# A helical minibinder against RuvA

The starting design is a three-helix minibinder of 63 residues, modelled with its first helix making most of the contacts with the target, the Holliday junction branch migration complex subunit RuvA from a Clostridiales bacterium.

Target sequence: MIGYLNGQLISFKDNTVLLNVNGVGYEINCTSSTTARLVNERGGEVYVYTAVREDGIYLFGFDNTDEKEMFLKLIGVSGVGPKCALSILSSLGASVTRSCILSQDVKTLSSVKGLGKKTAEKIIVELRGGLPVSEVAQSVPSENDKAVQALISLGFDRNSATKAVGLAVENGAKTLEEVITNALRNVR

Starting design: SEEARLIGRDLIRFVFEKSKDKKEALEMLKNNLKMFDKFSGGDDSESVKIIKKMLKKLIKILQ

Backbone model:
């Protein structure tokens, strides 16, 4: 089983990367976070899950073992395939996904493109009891200014943007630029 | 596409996580744009176009 690779980025198309490892090109289906990191660093290490099917060998790539473990738990749910699990992890990340399952947040989980309410409920029911207790995303009260809208326009979801802006203001940022810059350092 | 939007979002997050100040963040954003130009040879895919637009917008805000 291929469980880890470290190499140079040759190319990417959406979340499929081609990684050169000592002259062997591996096609890896990554989360958006992993893809973004490999693009910015022009390569790096990837934690891998190998799926062997009748029609081929498929590699799935992650930033760390926590993200990989969440992926494996997700695909263990009936009706949740690898593409769906990658979409969940790309949209929310492992930490927020865990928080949604533990808090039974069907609304946030079902907001992931291509994930219906029934499937989101099934994920929660099947996984809630088996997840380790870990850090949970903190809520932040303020959401009503131009900085939040600017972050949303840059591709961040409203909850993440509101939380990051609130922290920036709490830490003393005053101008719109200061708020955006500080928020971008803390947004997850 | 949604995938491209999420890659762009996470690329921005990574830049700010790793940079020490605004100057370094701007340099990293510009370097990413240069890298996309090298990969495409001037023929950007729709995904690359979306990501580049997001990076250029942020550079304009931070300049």
């Amino acid at each position: 089983m291929i469980g880890y690779l470290n190499g140079q980025l040759i190319s990417f198309k959406d979340n499929t990367v081609l990684l050169n490892v000592n002259g062997v090109g591996y096609e890896i289906n990554c989360t958006s976070s992993t893809t973004a990191r490999l693009v910015n660093e022009r390569g790096g290490e990837v934690y891998v899950y190998t799926a062997v099917r009748e029609d081929g060998i498929y590699l799935f790539g992650f930033d760390n073992t926590d993200e990989k473990e969440m992926f494996l738990k997700l695909i263990g749910v009936s009706g949740v395939g690898p593409k769906c699990a990658l979409s969940i992890l790309s949209s929310l990340g492992a930490s927020v996904t865990r928080s949604c399952i533990l808090s039974q947040d069907v609304k946030t989980l079902s907001s992931v493109k291509g994930l219906g309410k029934k499937t989101a409920e099934k994920i929660i029911v099947e996984l809630r009891g088996g997840l380790p207790v870990s850090e949970v995303a903190q809520s932040v009260p303020s959401e009503n200014d131009k900085a939040v809208q600017a972050l949303i326009s840059l591709g961040f979801d409203r909850n993440s943007a509101t939380k990051a802006v609130g922290l920036a203001v709490e830490n003393g940022a005053k101008t719109l630029e200061e708020v955006i810059t500080n928020a971008l350092r803390n947004v997850r | 596409s949604e995938e491209a939007r999420l890659i762009g979002r996470d690329l921005i997050r990574f830049v700010f996580e790793k940079s020490k100040d605004k100057k370094e963040a701007l340099e990293m954003l510009k370097n990413n744009l240069k890298m996309f130009d090298k990969f495409s040879g001037g023929d950007d895919s729709e995904s690359v176009k979306i990501i580049k637009k997001m990076l250029k917008k942020l550079i304009k805000i931070l300049q």

On the binder's first helix, Arg9 hydrogen-bonds to the backbone of target Ser90 and Ser91, and Asp10 to target Ser32 and Ser33. The second helix rests against target Leu9, Phe12 and Val39, while the third reaches target Asp14, Leu154 and Leu184.

All structures and outcomes here come from computation, not from measurements of binding. Each step is compared with the template, the best design so far.

## Step 1: R9T/F16A

Binder Arg9, besides its hydrogen bonds, touches target Gly155 and Phe156; binder Phe16, on the same helix, meets target Thr181, Leu184 and Arg185. The predicted effect is strongly negative. No reliable pose emerges, and the two replacements cannot be judged separately.

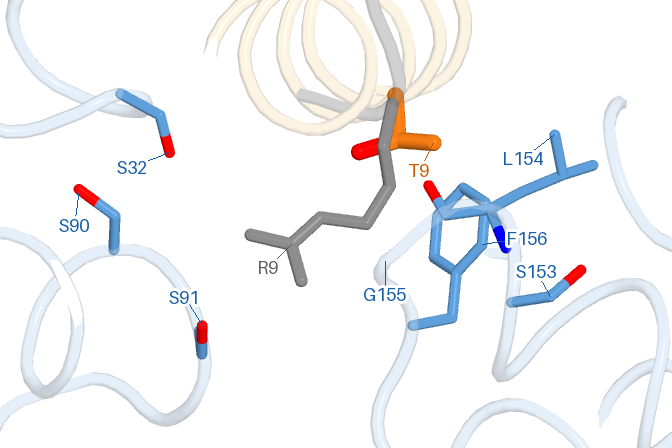
R9T near target Ser90 and Ser91, with the old side chain gray, the new one orange and target residues blue. In every panel, a dashed line is a polar contact in that particular model; the description keeps to bonds found in a majority of the models.

## Step 2: L11Y

Leu11, on the binder's first helix, lies against target Ala36 and Asn40. Its replacement has a negative predicted effect. Tyrosine adds target Val39, but binder Arg9, Arg13 and Phe16 lose contacts, suggesting that the bulky ring disturbs the seating of the helix.

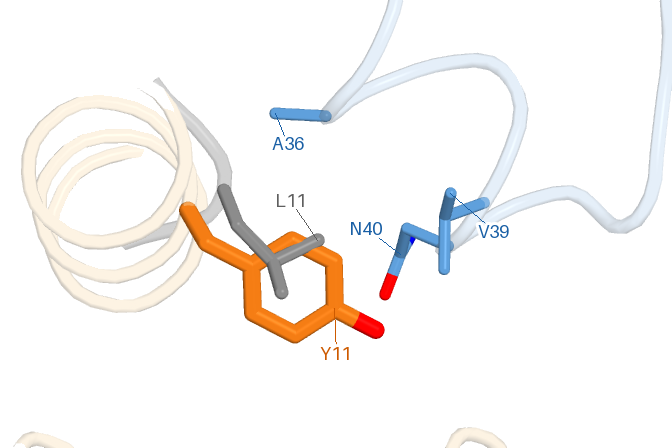
L11Y beside target Ala36, Val39 and Asn40.

## Step 3: I12A

Binder Ile12 makes hydrophobic contact with target Phe156 and Leu184. The predicted effect is neutral, and the template stays. Alanine has no persistent partner, so the isoleucine's packing appears dispensable.

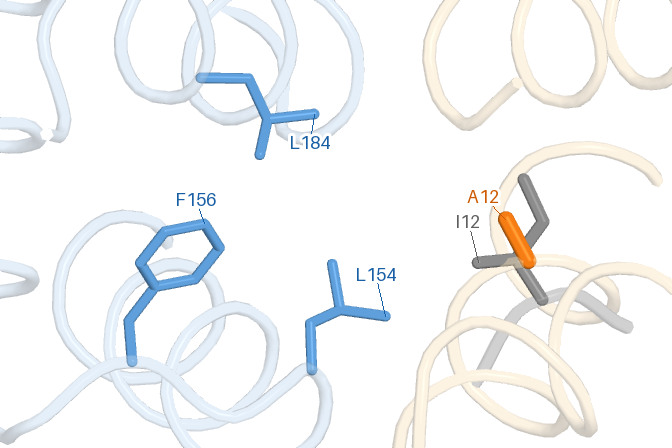
I12A with target Leu154, Phe156 and Leu184.

## Step 4: S19Q/F39L

Ser19, in a binder loop, hydrogen-bonds through its backbone to target Arg185, and Phe39, on the binder's second helix, covers target Leu9 and Phe12. Together the replacements have a strongly negative predicted effect. The variant cannot be placed with confidence, so contacts offer no explanation.

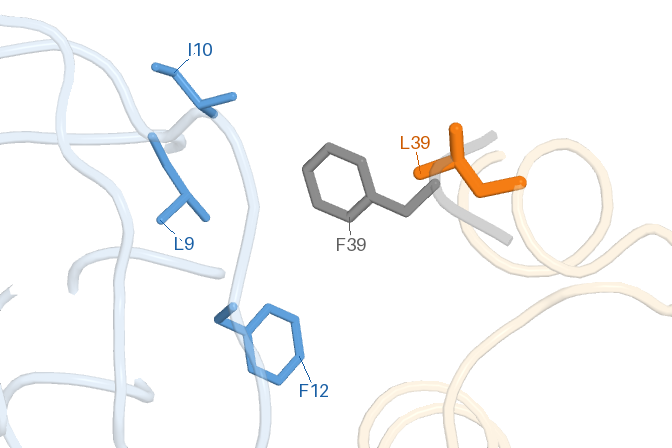
F39L, with the variant laid onto the template's pose, near target Leu9, Ile10 and Phe12.

## Step 5: D21E/F39A

Binder loop residue Asp21 only grazes target Arg185, whereas binder Phe39 sits on target Leu9 and Phe12. Here the predicted effect is negative. The glutamate brushes target Ser153 and Leu154, and the alanine scarcely reaches target Ile10. Lost aromatic packing is a plausible cause, though it is not isolated.

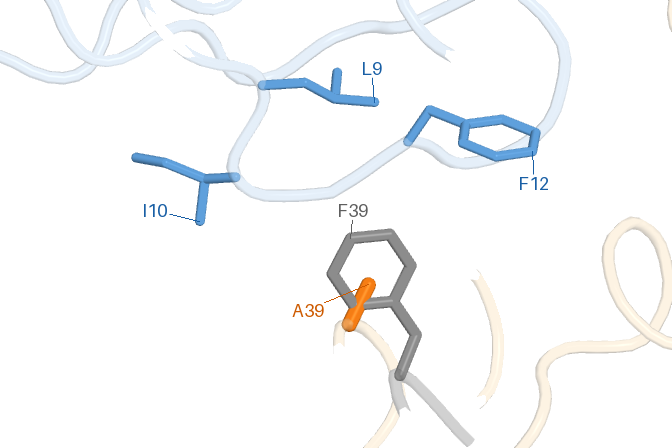
F39A beside target Leu9, Ile10 and Phe12.

## Step 6: R9Y/F39L

This pair replaces binder Arg9, bonded to target Ser90 and Ser91, and binder Phe39, resting on target Leu9 and Phe12. Its predicted effect is negative. Tyrosine finds no lasting contact, and leucine keeps only target Phe12; either loss could contribute.

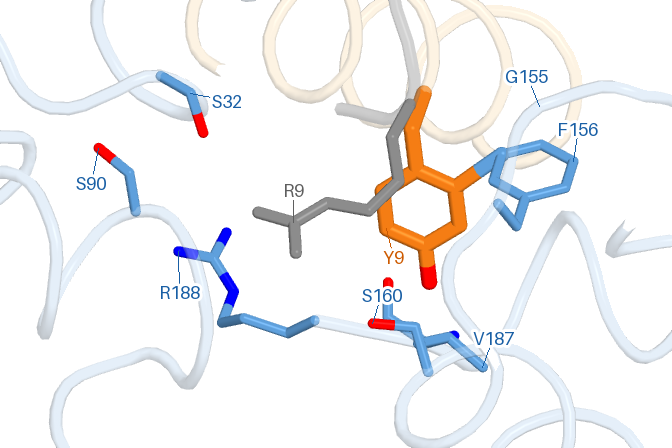
R9Y among target Ser90, Gly155, Phe156 and Arg188.

## Step 7: D10A/F14Q

On the binder's first helix, Asp10 hydrogen-bonds to target Ser32 and Ser33, and Phe14 leans on target Arg37. The predicted effect is neutral, and neither replacement is kept. Glutamine hydrogen-bonds to target Ser33, Arg37 and Asn40, but the aspartate's bonds disappear, as do those from binder Arg9 to target Ser90 and Ser91. Gains and losses may cancel.

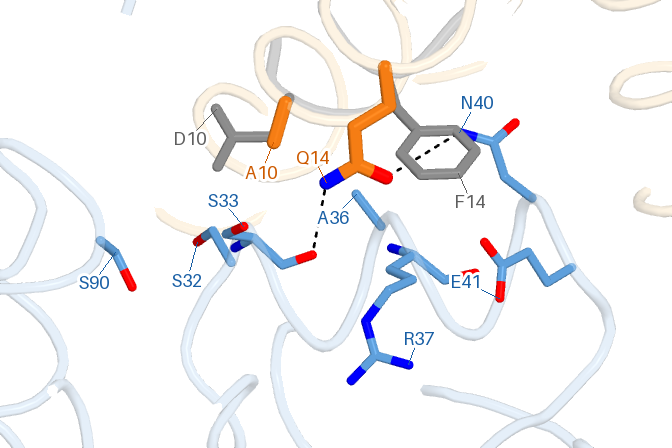
D10A/F14Q with target Ser32, Ser33, Arg37 and Asn40.

## Step 8: R9L/L58Y

Binder Arg9 engages target Ser90 and Ser91, while Leu58, on the binder's third helix, contacts target Leu154 and Leu184. A strongly negative predicted effect follows. The pose shifts, with the new leucine against target Glu177 and the tyrosine hydrogen-bonded to target Thr181. A leucine side chain cannot donate hydrogen bonds, which may free the first helix to move.

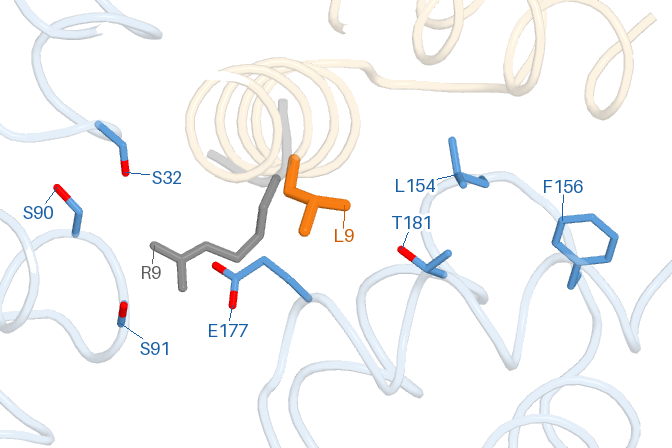
R9L with target Ser90, Ser91, Glu177 and Thr181.

## Step 9: R9H

Binder Arg9, the partner of target Ser90, Ser91, Gly155 and Phe156, is now replaced alone. The predicted effect is strongly negative. The binder shifts, and histidine settles by target Thr175 and Leu176. Arginine's reach and hydrogen-bond donors probably help fix the original pose.

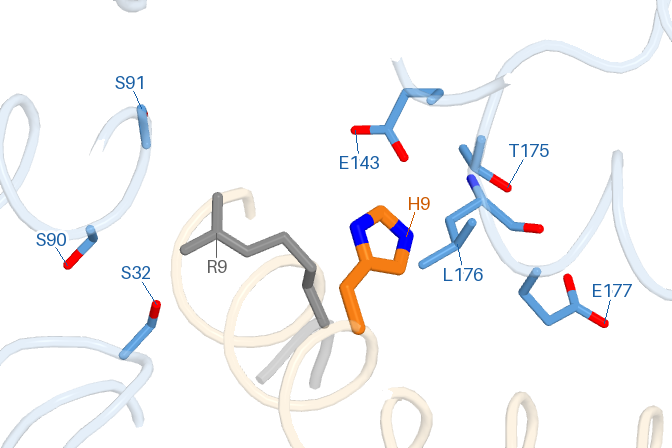
R9H with target Ser90, Ser91, Thr175 and Leu176.

## Step 10: E17N/M35F

Glu17, on the binder's first helix, has no stable contact; Met35, on its second, touches target Val39 and Arg42. The predicted effect is positive, and this variant becomes the template. Asparagine grazes target Arg185, phenylalanine meets target Leu9 and Arg42, and binder Asn32 gains a hydrogen bond to that same Arg42. The ring takes over target Leu9 from binder Phe39 and may fill this patch better, although the credit belongs to the pair.

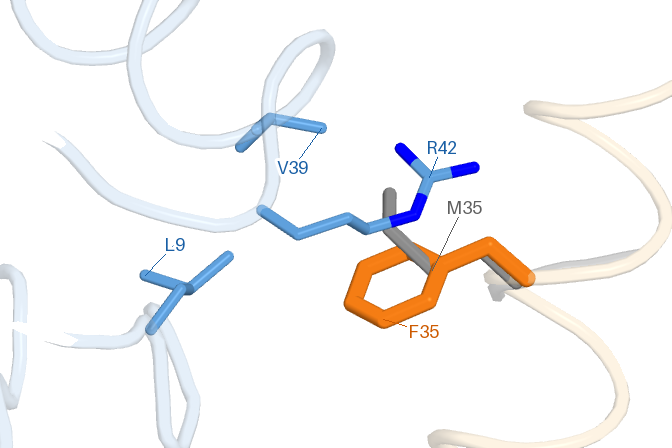
M35F beside target Leu9, Val39 and Arg42.

## Step 11: D10A/F14H

In the new template, binder Asp10 bonds to target Ser32 and Ser33, and binder Phe14 touches target Arg37, Asn40 and Glu41. Replacing both gives a negative predicted effect. Histidine hydrogen-bonds to target Ser33, but binder Arg9 again lets go of target Ser90 and Ser91. Both D10A variants share this loss, suggesting that the aspartate helps position its neighbour.

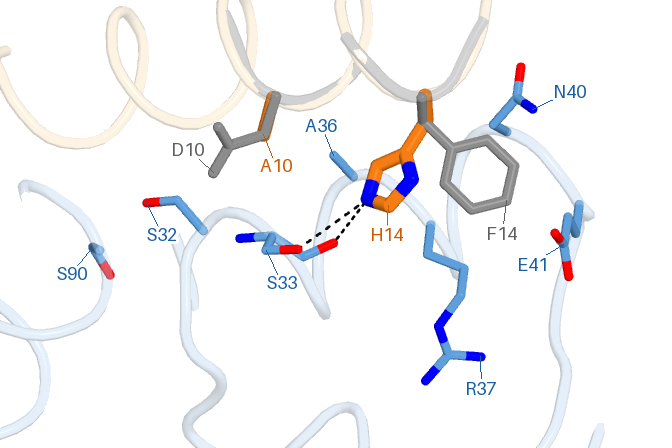
D10A/F14H with target Ser32, Ser33, Ala36 and Arg37.

## Step 12: F14Q

Only binder Phe14 changes, where it lies on target Arg37, Asn40 and Glu41. With a positive predicted effect, the replacement is carried forward. Glutamine hydrogen-bonds to the backbone of target Ser33 and Arg37 and the side chains of target Ser33 and Asn40. An amide, both donor and acceptor, seems to suit this polar surface, a benefit that D10A may have masked in step 7.

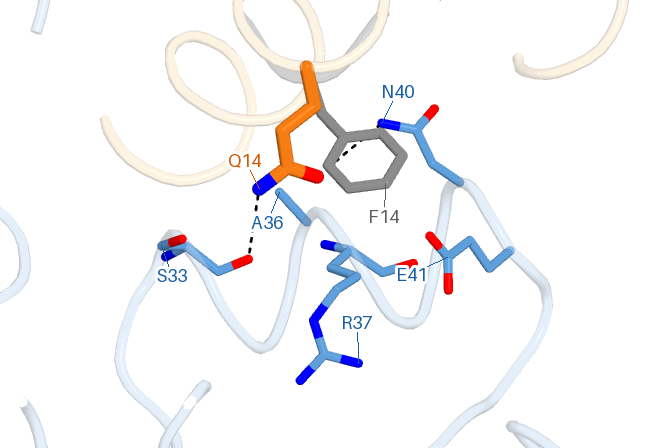
F14Q among target Ser33, Ala36, Arg37 and Asn40.

## Step 13: F35L/K57R

Binder Phe35 now spans target Leu9, Val39 and Arg42; Lys57, on the binder's third helix, skims target Ser153 and Leu154. The predicted effect is negative. Arginine bonds to the backbone of target Ser153, but leucine retains only target Arg42. The reduced packing may outweigh the new bond.

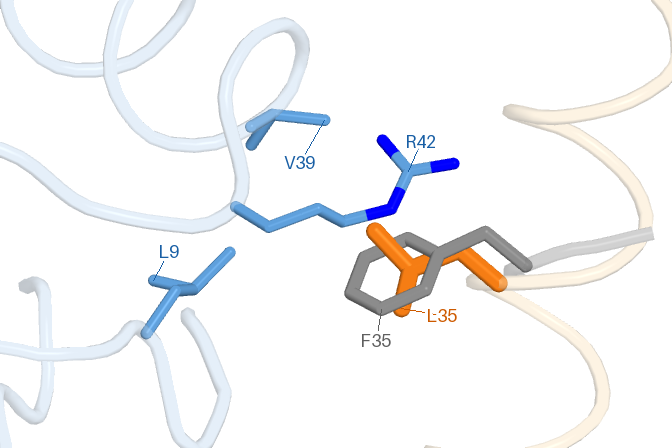
F35L near target Leu9, Val39 and Arg42.

## Step 14: E2R/F35M

Binder Glu2, early in the first helix, contacts target Lys113, and binder Phe35 covers target Leu9, Val39 and Arg42. For this pair the predicted effect is strongly negative. Arginine just reaches target Ser91, methionine gives up target Leu9, and binder Arg5 and Gln14 lose hydrogen bonds. Repulsion from target Lys113 may compound the loss of the ring.

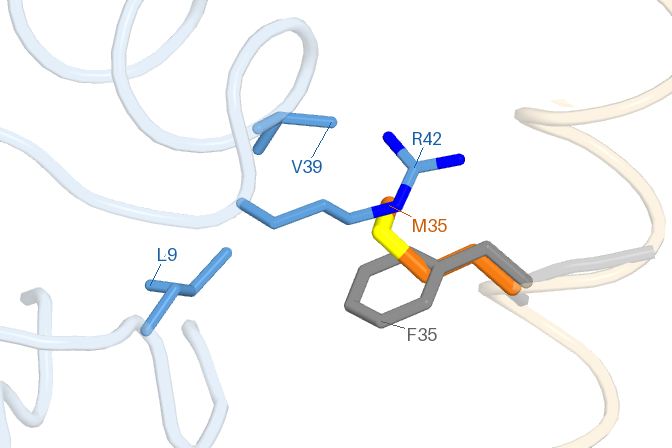
F35M beside target Leu9, Val39 and Arg42.

## Step 15: L11M/L58A

Binder Leu11 touches target Val39 and Asn40, and binder Leu58 touches target Leu154 and Leu184. The predicted effect is positive, so both replacements enter the template. Methionine keeps the old partners and adds target Ala36, while alanine makes no sustained contact. A flexible chain may fit where tyrosine's rigid ring did not, although neither replacement is tested alone.

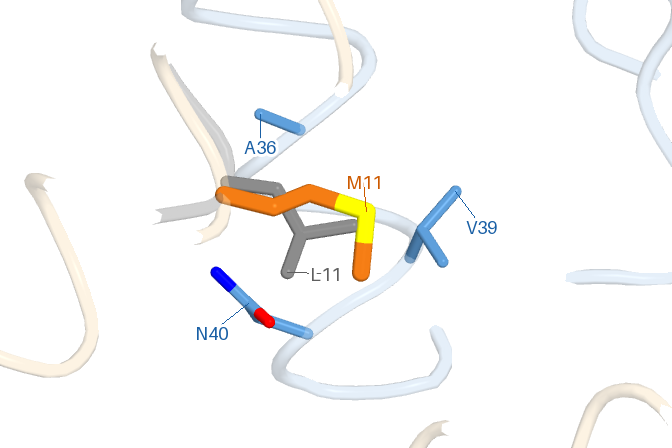
L11M with target Ala36, Val39 and Asn40.

## Step 16: S1G

Ser1, at the binder's amino terminus, hydrogen-bonds to target Asp14. The predicted effect is neutral, leaving the template unchanged. Glycine loses the bond, and the backbone of binder Lys20 gains one to target Arg185. A bond at a mobile chain end probably matters little.

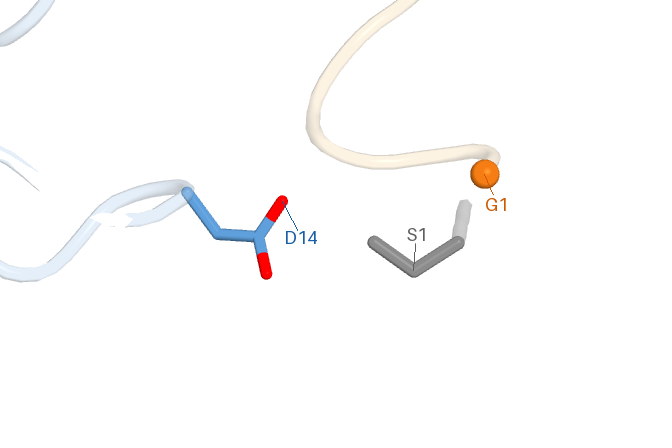
S1G near target Asp14.

## The final design: L11M/F14Q/E17N/M35F/L58A

The best design is that of step 15, which has a confidently modelled interface and is predicted to be far better than the start.

Final design: SEEARLIGRDMIRQVFNKSKDKKEALEMLKNNLKFFDKFSGGDDSESVKIIKKMLKKAIKILQ

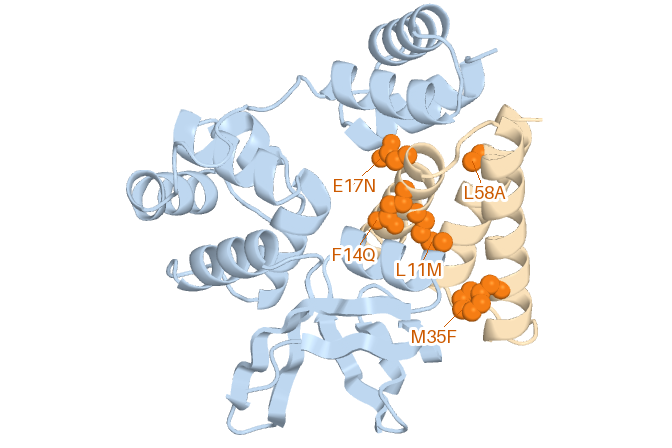
The final complex, with the target pale blue, the binder pale orange and side chains that differ from the start as orange spheres.

On the binder's first helix, the predictions favor arginine at position 9, reaching the backbone of target Ser90 and Ser91; aspartate at 10, engaging target Ser32 and Ser33; and glutamine at 14, bonding along the target helix from Ser33 to Asn40. On evidence from paired replacements only, they also favor flexible methionine at 11 and phenylalanines at 35 and 39, over target Leu9 and Phe12.

The side chains at binder positions 1, 12 and 58 appear dispensable. The predictions argue against replacing binder Arg9 or placing tyrosine at 11 and, less certainly, against removing binder Asp10, shrinking the rings at 35 and 39, or putting a positive charge beside target Lys113.